# A minibinder along the helix of a halobacterial bZIP transcription factor

The surface to be covered is a long helical face of a bZIP transcription factor from Halobacteria, a strip of mostly nonpolar side chains bordered by charged ones. The binder is a helical miniprotein of 86 residues. All structures and binding outcomes here are computed, and none has been measured.

Target sequence: MGFGDTAKRIQTLADKAEQTYQKLNELRDEVQETQTTVKDTADRVAGLENEMAEQRAVLDAVAREVGVDLDAVSTEAHIVEAEGDEDAAESDEGTADGDEDDAAAADADA

Starting binder: SNLAAIHRSGKARVLLHAREAREIMDRPLKTLREGGKPKKLIRDIEKIFDKSRKKLTKVEKSDDIPESIEVFIDIFSTLIVIIKNV

Each step alters the baseline, meaning the best binder so far.

## The N-terminal end of the target strip

The first step is p.Arg27Glu, in binder helix 1. The starting design cannot be placed reliably on the target, so the arginine has no assignable partners. Following the substitution, the complex is predicted to be more stable, and Glu27 is carried forward. It rests against target Leu13. With target Arg9 nearby, removing a positive charge plausibly relieves repulsion.

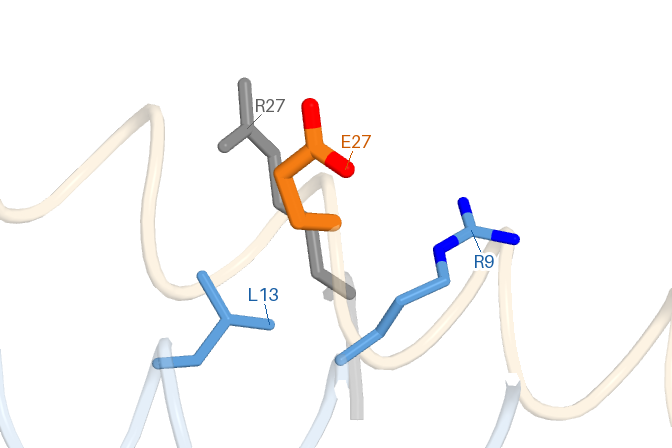
The p.Arg27Glu site, with the old side chain gray, the new one orange, and target Arg9 and Leu13 blue. These views use one predicted model apiece and draw its polar contacts as dashes; the text follows the consensus of the predictions, so the two can differ.

Next door, p.Pro28Leu replaces a proline that touches target Leu13. Once it is in the sequence, predicted affinity is much higher, and this becomes the baseline. Leu28 keeps the same partner, while binder Glu27 gains a salt bridge to target Arg9 and binder Ile83 reaches target Leu13. Proline cannot donate a helical hydrogen bond, so its removal probably steadies helix 1.

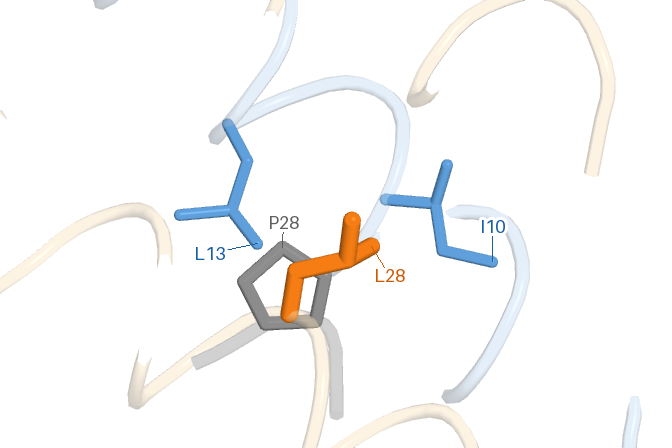
The p.Pro28Leu site beside target Ile10 and Leu13.

## Along the nonpolar strip

In helix 3, p.Ile69Val shortens a side chain lying against target Leu27, Arg28 and Val31. The modelled grip is kept as it was, and so is the baseline. Valine gives up Val31, and binder Ile73 leaves target Asn25, so both contacts seem dispensable.

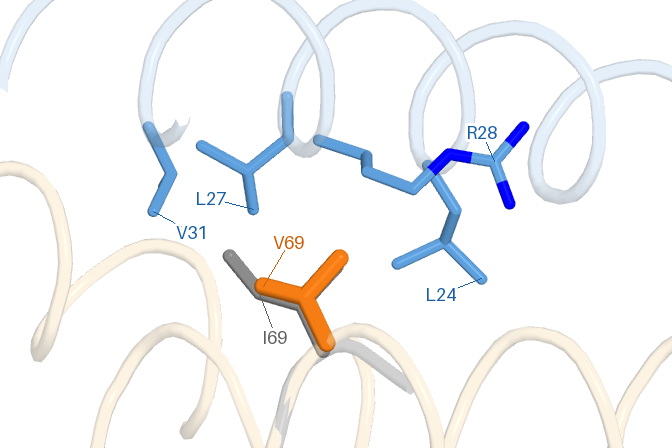
The p.Ile69Val site with target Leu24, Leu27, Arg28 and Val31.

With p.Ile24Trp, a large ring replaces a residue touching target Lys16 and Ala17. The predicted complex is about equally stable, so Ile24 stays. Tryptophan meets target Leu13 and Ala17 and hydrogen-bonds to the Leu13 backbone, but binder Glu20 loses its hydrogen bond to target Thr20. Gains and losses may cancel.

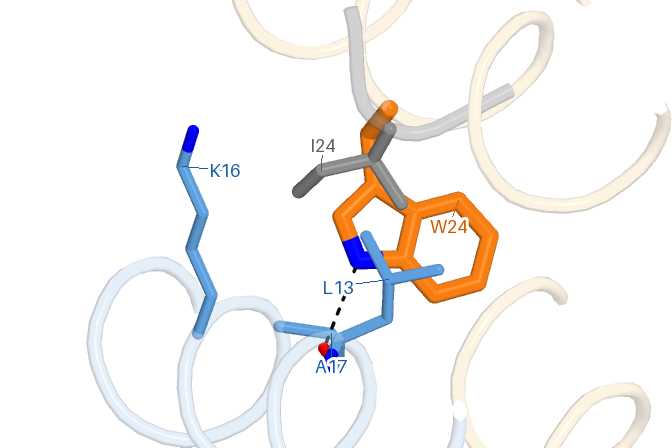
The p.Ile24Trp site facing target Leu13, Lys16 and Ala17.

The next step pairs p.Gly10Phe, at a glycine without a consistent partner, with p.Phe72Leu, at a ring touching target Leu24. Once both are present, affinity is expected to be higher, and both join the baseline. Phe10 lies across target Leu27, Glu30, Val31 and Thr34, while Leu72 still meets Leu24. Binder His17 and Ile65 pick up target Lys23 and Val31, respectively, and binder Ile73 leaves target Asn25. The surface buried by Phe10 is an attractive explanation, but neither substitution is tested alone.

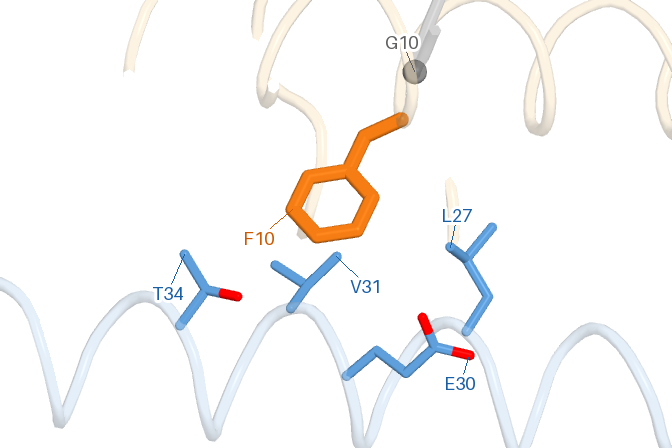
The p.Gly10Phe site with target Leu27, Glu30, Val31 and Thr34.

The binder is then altered by p.Ile69Asp, putting a charge where isoleucine meets target Leu27, Arg28 and Val31. Its computed grip is essentially unaffected, and Ile69 remains. Aspartate retains the first two partners and hydrogen-bonds to the Arg28 backbone, while binder Ile65 loses Val31. The nearby arginine may make an acid tolerable.

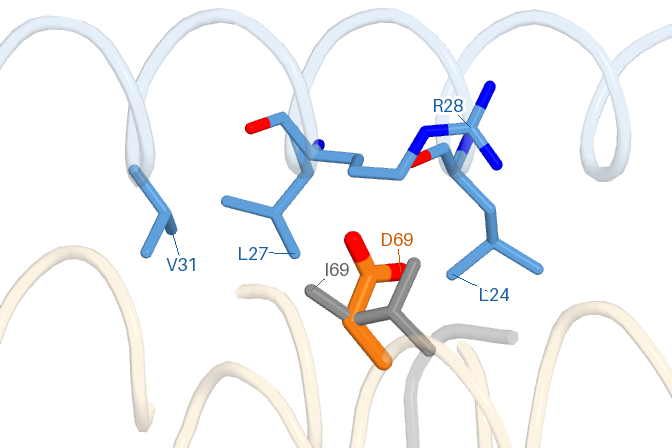
The p.Ile69Asp site near target Leu24, Leu27, Arg28 and Val31.

Farther along helix 3, p.Ile83Leu reshapes a residue contacting target Ile10, Leu13 and Ala14. The modelled complex is about as stable as before, and the baseline stands. Leucine drops Ile10, and binder Leu28 comes away from target Leu13. The remaining nonpolar cover apparently suffices.

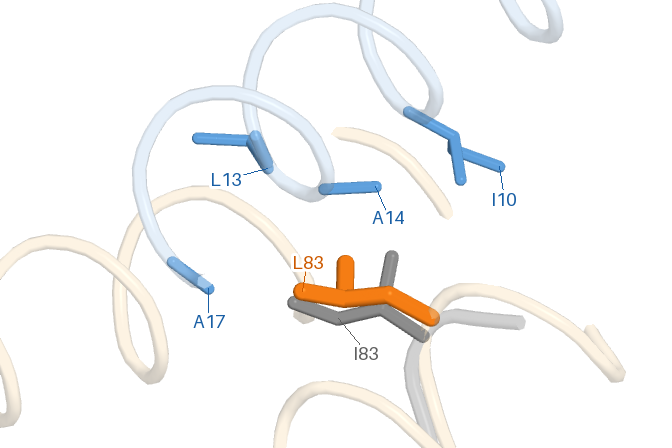
The p.Ile83Leu site with target Ile10, Leu13, Ala14 and Ala17.

## The polar edge of binder helix 1

The substitution p.Glu27Tyr replaces the glutamate that pairs with target Arg9 and leans on Leu13. With tyrosine in place, predicted affinity is practically unchanged, so Glu27 stays. The ring keeps Leu13, but the salt bridge goes, as does the hydrogen bond from binder Thr31 to target Arg9. This suggests the earlier gain here owes more to removing arginine than to adding an acid.

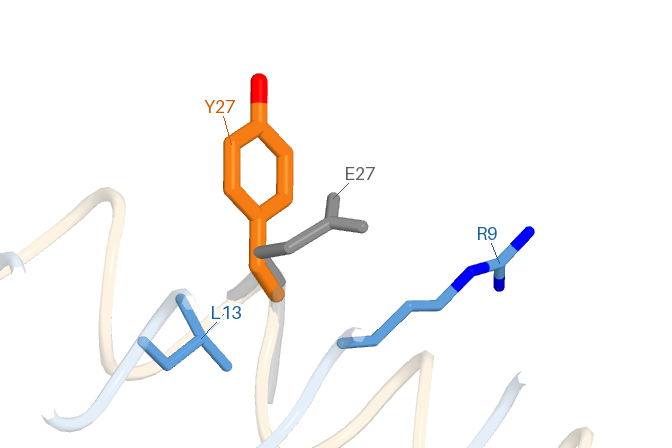
The p.Glu27Tyr site beside target Arg9 and Leu13.

Next, p.Glu20His changes a residue hydrogen-bonded to target Thr20. The binder's predicted hold stays much the same, and the baseline is retained. Histidine only grazes target Lys16 and Thr20. The lost bond is probably worth little where water can compete for it.

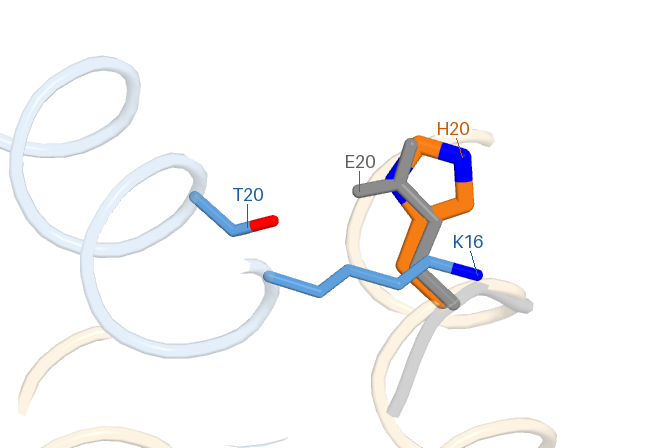
The p.Glu20His site with target Lys16 and Thr20.

With p.Lys30Tyr, a ring replaces a lysine that just brushes target Arg9. Following this change, computed stability is similar, and Lys30 is kept. Tyrosine is equally marginal, and binder Thr31 loses its hydrogen bond to that arginine. The position seems too peripheral to matter much.

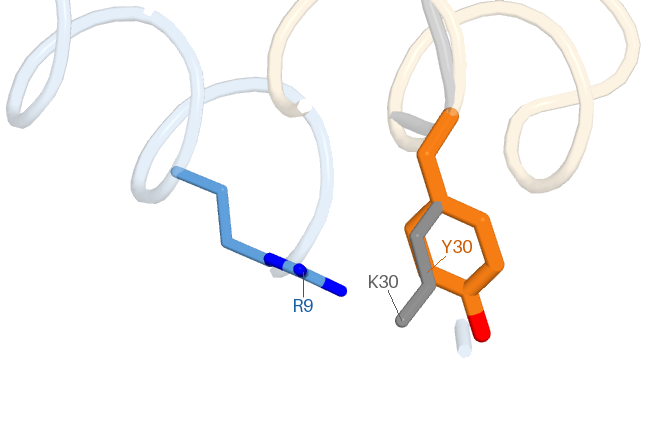
The p.Lys30Tyr site near target Arg9, with the old binder superposed on the new pose.

## The flanks and center of the strip

One step combines p.Val14Ile, at a valine scarcely reaching target Leu27, with p.Val86Ala, at the terminal valine resting on target Ile10. With both in the sequence, expected affinity is about the same, and neither is adopted. Ile14 still only skims its partner, and Ala86 has no lasting contact. Both sites may be minor, though opposing effects cannot be excluded.

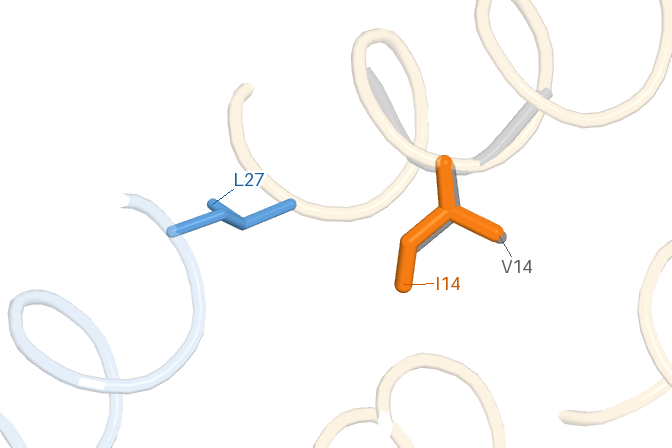
The p.Val14Ile site beside target Leu27.

The binder next receives p.Ser77Ile, where serine lightly touches target Tyr21. Its modelled grip is neither tightened nor loosened appreciably, so Ser77 remains. Isoleucine does settle against the ring, and the contacts do not explain why this brings no benefit.

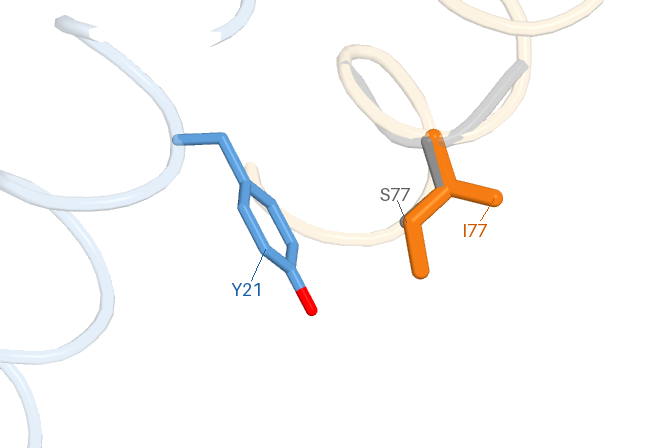
The p.Ser77Ile site facing target Tyr21.

At the center, p.His17Trp enlarges a residue lying on target Thr20, Lys23 and Leu24. The resulting complex is predicted to be comparably stable, and His17 stays. Tryptophan adds target Leu27, while binder Glu20 and Ile73 pack against target Thr20 and Asn25, respectively. Histidine may already cover the useful part of this patch.

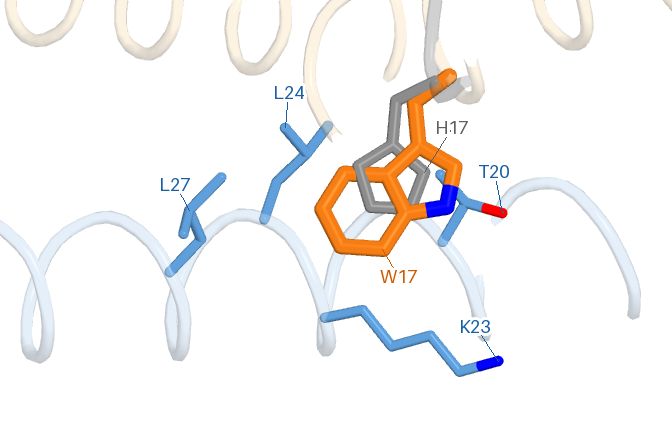
The p.His17Trp site with target Thr20, Lys23, Leu24 and Leu27.

Now p.Ile69Val returns, together with p.Phe76Ile. The original isoleucine touches target Leu27, Arg28 and Val31, and the phenylalanine spans target Ala17, Thr20, Tyr21 and Leu24. Once both are replaced, computed affinity hardly moves, and the baseline holds. Val69 again misses Val31, while Ile76 keeps the ring's partners, suggesting that aromaticity is not essential there.

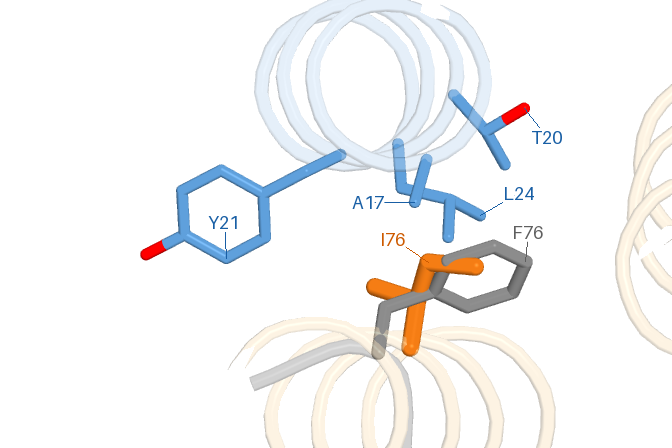
The p.Phe76Ile site among target Ala17, Thr20, Tyr21 and Leu24.

## The rim near the target's N-terminus

The substitution p.Gly35Tyr adds a side chain where glycine makes glancing contact with target Thr6. The predicted grip is left much as it was, and Gly35 is retained. Tyrosine reaches target Phe3 and Thr6, but binder Thr31 loses Thr6, so one contact may simply replace another.

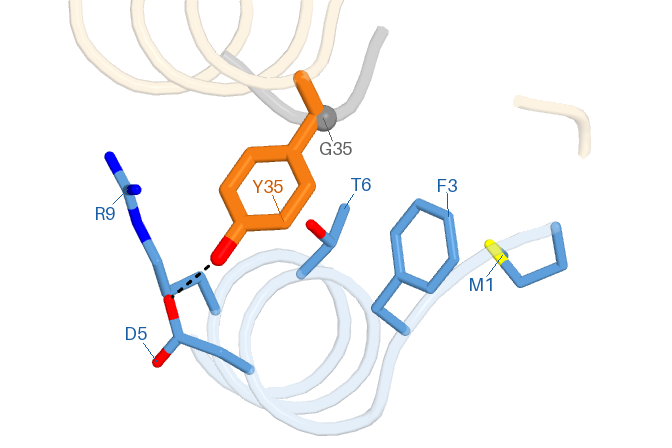
The p.Gly35Tyr site with target Met1, Phe3, Asp5, Thr6 and Arg9.

At the binder's tail, p.Val86Leu lengthens the residue touching target Ile10. Following the substitution, the modelled complex is about equally stable, and Val86 stays. Leucine finds no further partner, and a likely mobile chain end may gain little from extra bulk.

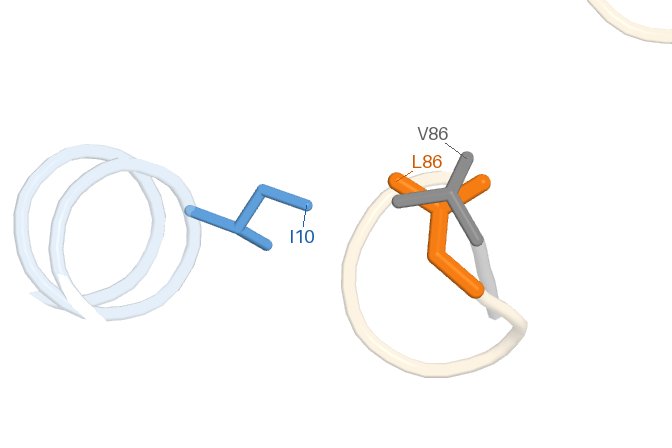
The p.Val86Leu site beside target Ile10.

## The whole interface

The best design carries p.Gly10Phe, p.Arg27Glu, p.Pro28Leu and p.Phe72Leu. Its interface is confidently modelled, and its predicted binding ranks far above that of the start.

Final binder: SNLAAIHRSFKARVLLHAREAREIMDELLKTLREGGKPKKLIRDIEKIFDKSRKKLTKVEKSDDIPESIEVLIDIFSTLIVIIKNV

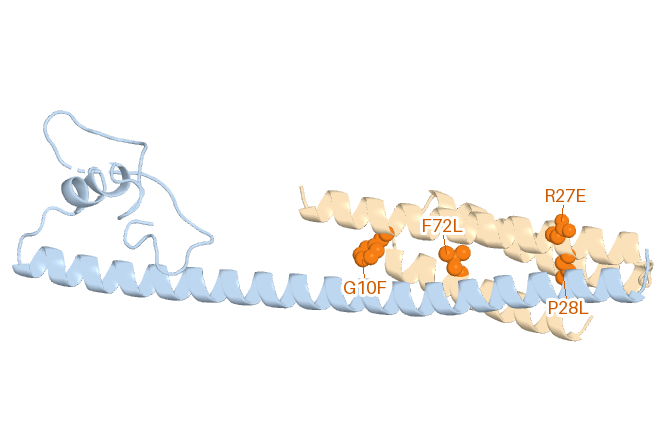
The final complex, with the target pale blue, the binder pale orange, and side chains that differ from the start as orange spheres.

The predictions favor two binder helices laying nonpolar side chains along the target strip. Binder Ile24, Leu28 and Ile83 surround target Leu13. Binder His17, Leu72, Ile73, Phe76 and Ile80 cover the target from Ala17 to Leu24, and binder Phe10, Ile65 and Ile69 gather around target Val31. Complementary charges line the edges: binder Glu27 and Glu34 face target Arg9, while binder Lys84, Glu70 and Arg13 pair with target Glu18, Arg28 and Glu30, respectively.

Within the binder, the predictions favor a helix-forming residue at 28, an acidic or neutral one at 27, and Phe10 together with Leu72. They disfavor proline at 28 and arginine at 27. Position 69 tolerates even an acid, and extra bulk at 17, 24, 35, 77 or 86 brings no clear predicted gain, even where it adds contacts.